# Reading a nanobody interface on a DUF2283 protein

The surface this nanobody covers is a patch of helices and adjoining loops, where aromatic rings and prolines lie among charged side chains. It belongs to a DUF2283 domain-containing protein from the Terrabacteria group.

Target sequence: MTEIAVSCTESDSGWTCVVAVTDPDGSATRHRVTVSAVDLARLDPGAADPVELVRRSFEFLLAREPKTSILATFDLPLIGHYFPEFEPFIRTRRGPDAAHR

Starting nanobody: EVQLVESGGGVVQPGGSLRLSCAASGFSFSNAVGYWYRQAAGIERELIASIAIDGDTFYVDSVKGRFTISRDNSENTMYLQMNSLRAEDTGLYYCATLLHEDGRYPFVWGQGTLVTVSS

Computed backbone of the complex, before any changes:
Amino acid sequence: MTEIAVSCTESDSGWTCVVAVTDPDGSATRHRVTVSAVDLARLDPGAADPVELVRRSFEFLLAREPKTSILATFDLPLIGHYFPEFEPFIRTRRGPDAAHR
Amino acid sequence: EVQLVESGGGVVQPGGSLRLSCAASGFSFSNAVGYWYRQAAGIERELIASIAIDGDTFYVDSVKGRFTISRDNSENTMYLQMNSLRAEDTGLYYCATLLHEDGRYPFVWGQGTLVTVSS
Repeated sequence: MTEIAVSCTESDSGWTCVVAVTDPDGSATRHRVTVSAVDLARLDPGAADPVELVRRSFEFLLAREPKTSILATFDLPLIGHYFPEFEPFIRTRRGPDAAHR
Repeated sequence: EVQLVESGGGVVQPGGSLRLSCAASGFSFSNAVGYWYRQAAGIERELIASIAIDGDTFYVDSVKGRFTISRDNSENTMYLQMNSLRAEDTGLYYCATLLHEDGRYPFVWGQGTLVTVSS
């Protein structure tokens, strides 16, 4: 089972998140993803940080391309330039854990 | 060479059903995201559904609950089951996929199949 580990650090303009993707065979990739406060509010309204948004975004990406095709460094909305369903998809998938606590 | 061929369009009464097919060649749907778009007269094509490599699906609100995207990897064919059809579903339906070549993401489109919902 592929594992996605996300760690986010707040900055002046939002967050920088480090994402480690590890496959069962031990191979791994690391990625640095930026998320602005404006983008977090738009894509995951009510969230205090982007950890879950970034995790779900990597689940989205890994369903569509191998981990080695994911850019090493990018701003989160760039995903929607490659995959047009990204933003409506990710908004639709937010909230199940928050709603079922 | 990559090709997509849609079929299954036609004329149907409101409330009826149709199943569209998208036969692919030159690539495998087991390794590519599949998309359905539609275009009504006088407006731009709109995304209506997608199916990811792992089978996860996405639908826009206007078709959610009425349309089902699926694929059969052994036939290399993607489908759109359309139920409870309405007049506003009338349009030209396109299948598409996204080729990931050299960091470019051009869509490959079929020629489209016409769906007319009228009484």

All structures and outcomes here are computed predictions, plausible but untested by experiment. Numbering runs sequentially along each chain, not by an antibody scheme. Each candidate alters the working design, the best nanobody so far, in its binding loops, CDR1 to CDR3.

## 1. H100T

Problem: His100 in CDR3 only grazes the target's Glu65 and Ser69. What does a smaller threonine do there?

Solution: Predicted affinity falls, and the nanobody has no reliable placement. Histidine's faint contacts do not explain the loss.

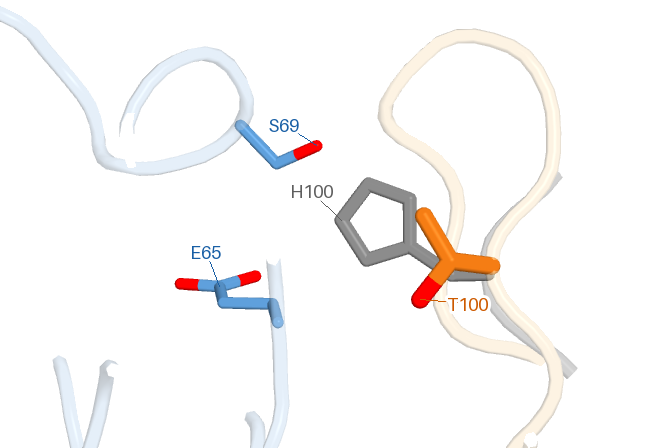
H100T near Glu65 and Ser69, with the old side chain gray, the new one orange and target residues blue. Dashes in these pictures mark polar contacts in a single prediction; the description keeps to bonds found in a majority of the models.

## 2. S28T+D56T

Problem: Ser28 in CDR1 has no lasting contact, while Asp56 in CDR2 forms a salt bridge with the target's Arg93. How do two threonines compare?

Solution: The candidate ranks higher and becomes the working design. Thr56 rests against the target's Phe89, binder Asp54 gains a backbone hydrogen bond to Ala63, and binder Thr57 loses its bond to Arg93. Threonine's methyl group may suit the aromatic ring, although Thr28, still out of contact, could also contribute.

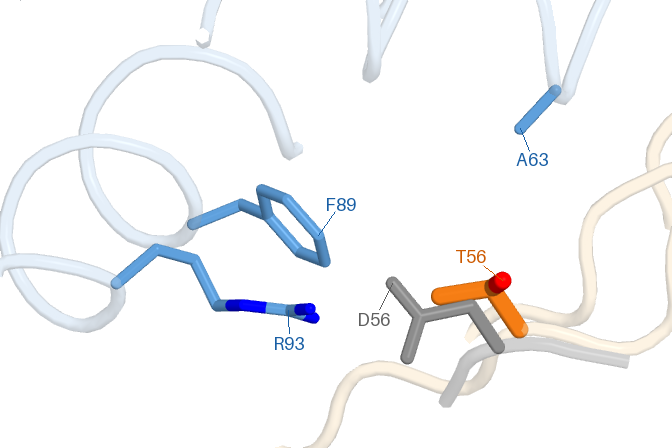
D56T with target residues Ala63, Phe89 and Arg93.

## 3. S50D+L98D+F107L

Problem: Ser50 in CDR2 hydrogen-bonds to the target's Glu85, while Leu98 and Phe107 in CDR3 touch its Phe83 and Pro84. What follows from two aspartates and a leucine?

Solution: The predicted loss is large, with no settled pose. Asp50 may repel Glu85, and Asp98 may put charge against a nonpolar surface, but neither is tested alone.

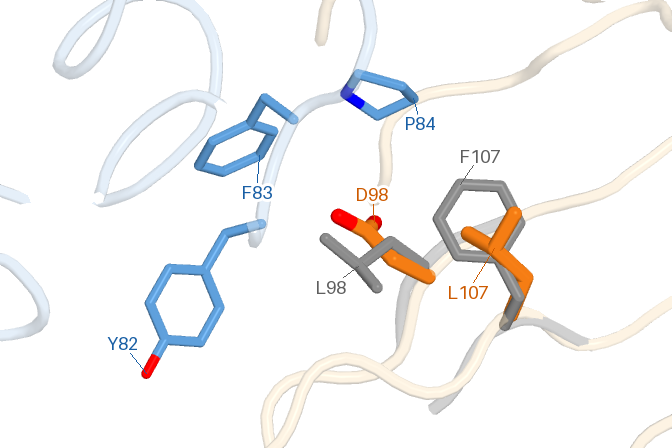
F107L+L98D laid onto the earlier pose, with target Tyr82, Phe83 and Pro84.

## 4. F58W+H100R+F107R

Problem: Phe58 in CDR2 lies against the target's Glu85, Pro88 and Phe89. Binder His100 now lacks a steady partner, and Phe107 meets target Pro84. How do a larger ring and two arginines fare?

Solution: They score about level with the working design, which stays. Trp58 and Arg107 keep the old partners, and Arg100 reaches target Pro66. Binder Ser50 adds packing against Glu85 while Asp54 loses its backbone bond, so gains and losses may cancel.

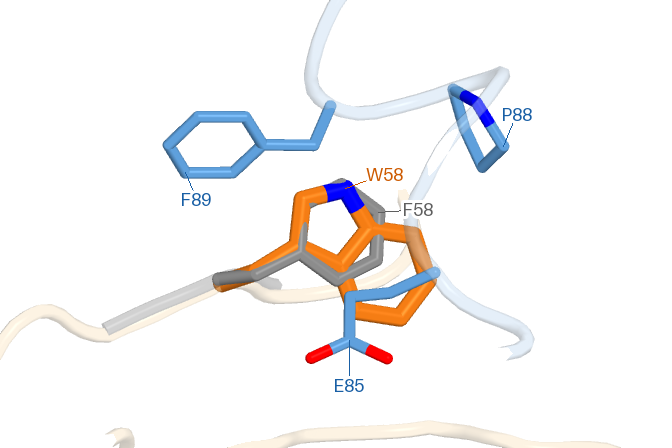
F58W with target Glu85, Pro88 and Phe89.

## 5. F107R

Problem: What happens when only Phe107, lying against the target's Pro84, becomes arginine?

Solution: Predicted affinity is essentially unchanged, and the substitution is set aside. Arg107 hydrogen-bonds to the backbone of target Tyr82, apparently an even trade for the ring's packing.

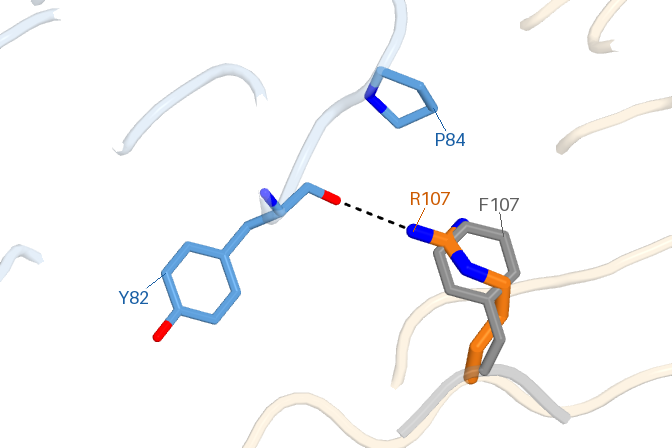
F107R with target Tyr82 and Pro84.

## 6. A52Y

Problem: Ala52 in CDR2 sits against the target's Ala63 and Arg64. What does a tyrosine ring do in place of its methyl group?

Solution: The modelled interaction gets far weaker, and no dependable pose emerges. The space probably fits only a small side chain.

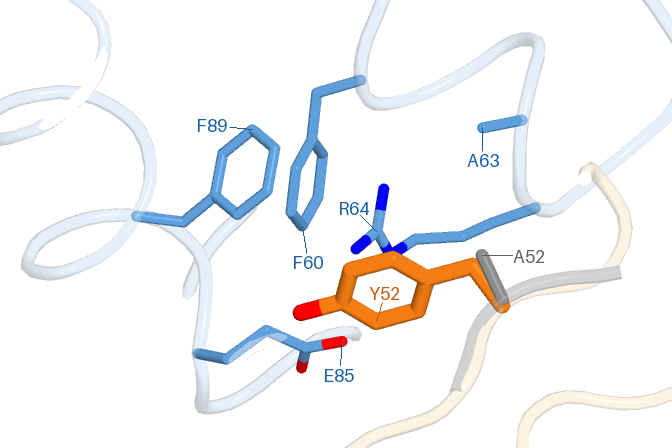
A52Y laid onto the earlier pose, with target Phe60, Ala63, Arg64, Glu85 and Phe89.

## 7. T28S+H100R+F107R

Problem: Binder Thr28 and His100 have no steady contacts, and Phe107 touches the target's Pro84. What if serine returns alongside two arginines?

Solution: Predicted affinity rises, and all three substitutions carry forward. Arg100 hydrogen-bonds to and rests against target Ser69, while Arg107 bonds to the Tyr82 backbone. Since F107R alone is neutral, Arg100 is a plausible contributor, though the same arginines bring no gain alongside Thr28 and Trp58 in candidate 4.

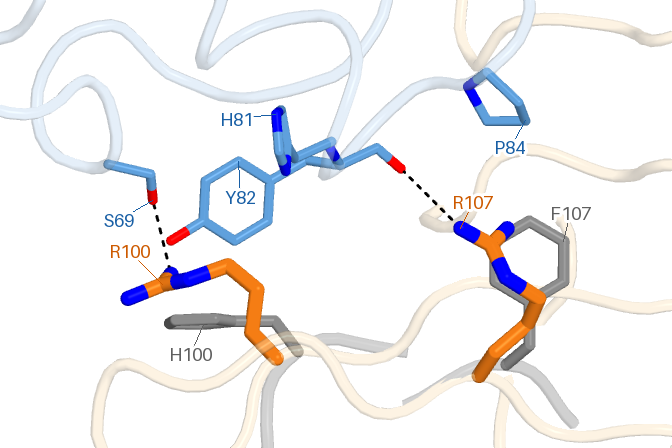
H100R+F107R with target Ser69, His81, Tyr82 and Pro84.

## 8. L98P+R100G

Problem: Leu98 covers the target's Tyr82 and Phe83, and Arg100 bonds to its Ser69. How does CDR3 respond to proline and glycine?

Solution: The candidate scores far below the working design. Pro98 keeps only Phe83, and Gly100 has no steady partner. The pose shifts: binder Tyr35 reaches Phe83, but Asp54 and Phe58 lose their packing against target Ala63 and Phe89. Both new residues alter backbone flexibility and may reshape the loop.

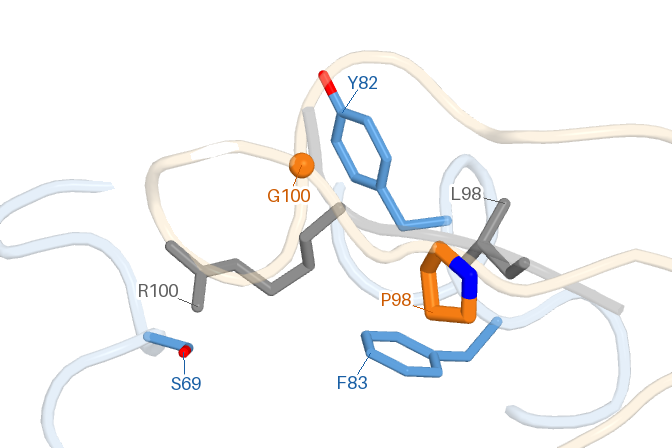
L98P+R100G with target Ser69, Tyr82 and Phe83.

## 9. Y35N+F58W

Problem: Tyr35 in CDR1 lies against the target's Pro84 and Glu85, hydrogen-bonding to the latter. Binder Phe58 meets Glu85, Pro88 and Phe89. What if the first shrinks and the second grows?

Solution: Predicted affinity falls sharply, leaving the placement uncertain. Trp58 is tolerated in candidate 4, so losing tyrosine's ring and hydroxyl is the likelier cause.

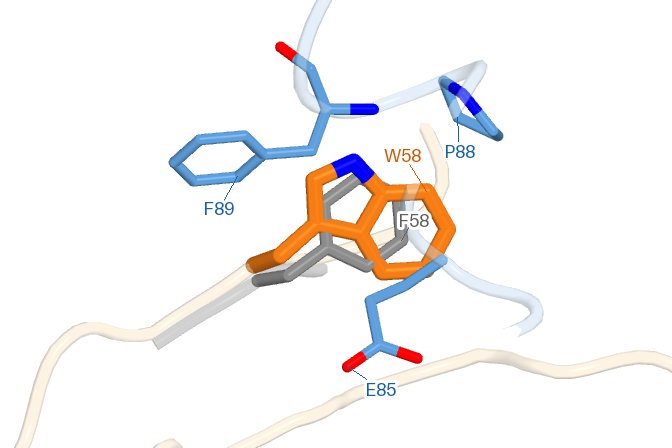
F58W with target Glu85, Pro88 and Phe89.

## 10. R100S

Problem: Arg100 touches and hydrogen-bonds to the target's Ser69. How does a short, neutral serine compare?

Solution: It ranks lower. Ser100 merely brushes target Glu65 and Ser69, suggesting that arginine's reach, charge or both are useful.

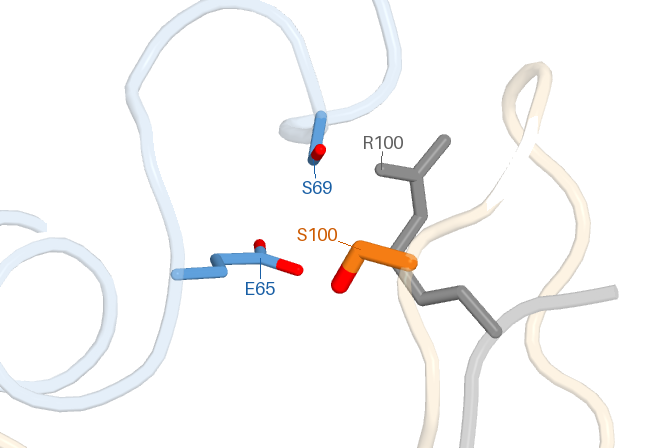
R100S with target Glu65 and Ser69.

## 11. A32Y

Problem: Ala32 in CDR1 makes no lasting contact with the target. What does tyrosine change?

Solution: The predicted gain is large, and Tyr32 joins the working design. It has no steady target contact either, so direct contacts do not explain the result. Binder Tyr105 trades a hydrogen bond to target Glu65 for one to the Ser69 backbone, hinting that the new ring helps position CDR3.

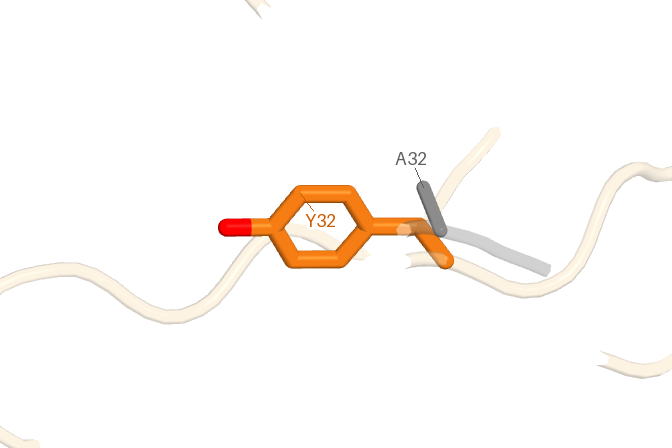
A32Y, with no target residue close enough to be drawn.

## 12. S50K+I53V

Problem: In CDR2, Ser50 bonds to the target's Glu85, while Ile53 touches its Arg64 and shares a backbone hydrogen bond with its Ala63. What do lysine and valine bring?

Solution: The modelled interaction becomes much weaker, without a trustworthy pose. Lysine complements glutamate in charge but may be too long to fit here, and valine could share the blame.

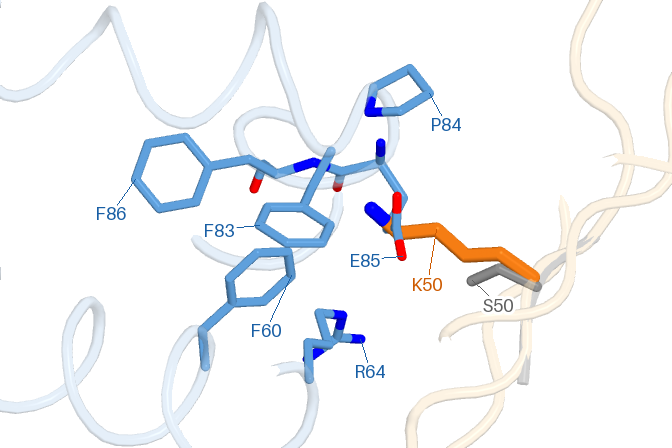
S50K laid onto the earlier pose, with target residues including Arg64, Phe83 and Glu85.

## 13. G34S+L98N+R100H

Problem: Gly34 in CDR1 has no steady contact, and Leu98 covers the target's Tyr82 and Phe83. Binder Arg100 now bonds to the target's Arg64 backbone and lies along Glu65 and Pro66. How do serine, asparagine and histidine fare?

Solution: The candidate ranks far lower. Ser34 stays out of contact, Asn98 bonds to the Tyr82 backbone, His100 only skims arginine's partners, and binder Tyr105 loses its bond to Ser69. One new hydrogen bond seemingly cannot repay these losses.

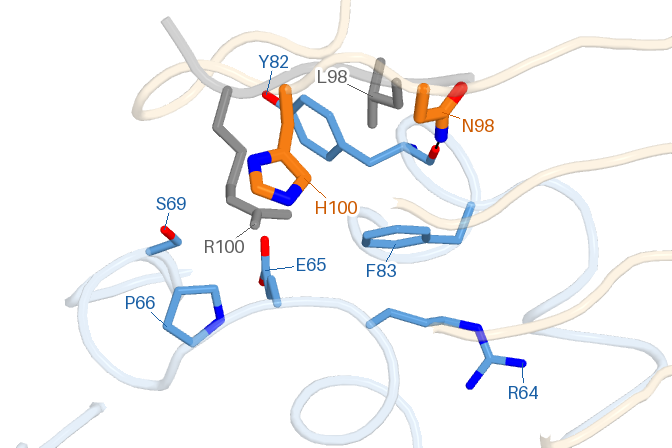
R100H+L98N with target Arg64, Glu65, Pro66, Ser69, Tyr82 and Phe83.

## 14. Y35F+A52L+R107H

Problem: Tyr35 bonds to the target's Glu85, Ala52 meets its Ala63 and Arg64, and Arg107 bonds to its backbone at His81 and Tyr82. What results from changing all three?

Solution: A large predicted loss results, with no clear pose. Phenylalanine lacks the bonding hydroxyl, leucine may crowd position 52, and histidine has less reach than arginine. Their effects cannot be separated.

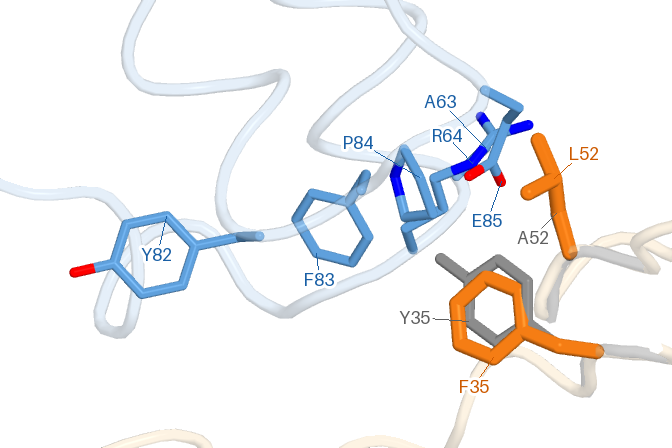
Y35F+A52L laid onto the earlier pose, with target residues including Ala63, Arg64, Pro84 and Glu85.

## 15. I53L+F58L+R100S

Problem: Binder Ile53 and Arg100 engage the target from Ala63 to Pro66, while Phe58 covers its Glu85, Pro88 and Phe89. How do two leucines and a serine compare?

Solution: They score far below the working design, and the placement is unresolved. R100S is already unfavorable alone in candidate 10, and altered packing at positions 53 and 58 may add to the cost.

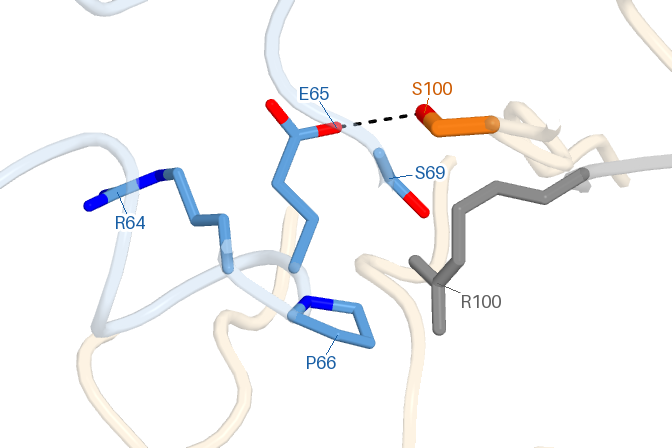
R100S with target Arg64, Glu65, Pro66 and Ser69.

## 16. R100D

Problem: Arg100 bonds to the target's Arg64 backbone and touches Glu65 and Pro66. What does reversing its charge do?

Solution: Predicted affinity falls steeply. The pose shifts, and Asp100 just grazes target Ser69. Aspartate's side chain cannot donate arginine's hydrogen bond and is probably repelled by Glu65.

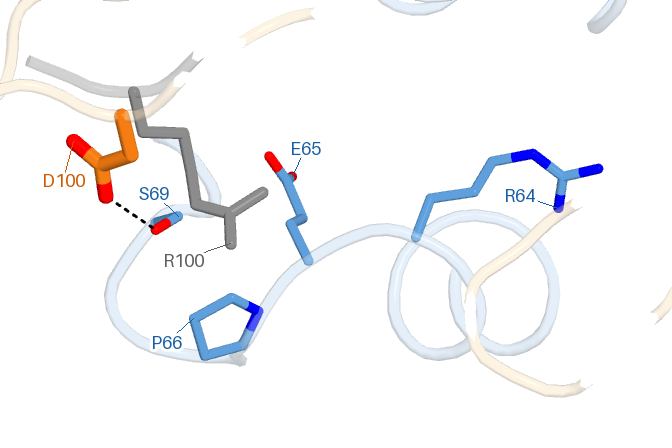
R100D with target Arg64, Glu65, Pro66 and Ser69.

## What this target wants

Candidate 11 is the best overall, ranking far above the start and differing from it by A32Y+D56T+H100R+F107R.

Final nanobody: EVQLVESGGGVVQPGGSLRLSCAASGFSFSNYVGYWYRQAAGIERELIASIAIDGTTFYVDSVKGRFTISRDNSENTMYLQMNSLRAEDTGLYYCATLLREDGRYPRVWGQGTLVTVSS

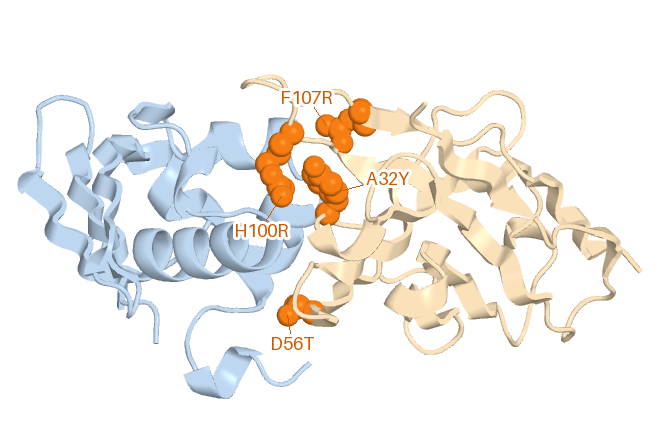
The final complex, with the target pale blue, the binder pale orange and side chains that differ from the start as orange spheres.

The predictions favor hydroxyl groups from binder Tyr35 and Ser50 at the target's Glu85, and nonpolar cover from Phe58 over Pro88 and Phe89 and from Leu98 over Tyr82 and Phe83. They also favor a small Ala52 beside Ile53's backbone bond, a long, positive Arg100 near target Glu65, and Tyr32, whose benefit appears indirect. Thr56 is accommodated against target Phe89, and position 107 accepts phenylalanine or arginine.

The clearest things to avoid are bulk at position 52 and short or acidic residues at 100. Combined substitutions also argue, less directly, against charge at 50, polar residues or proline at 98, and replacing Tyr35.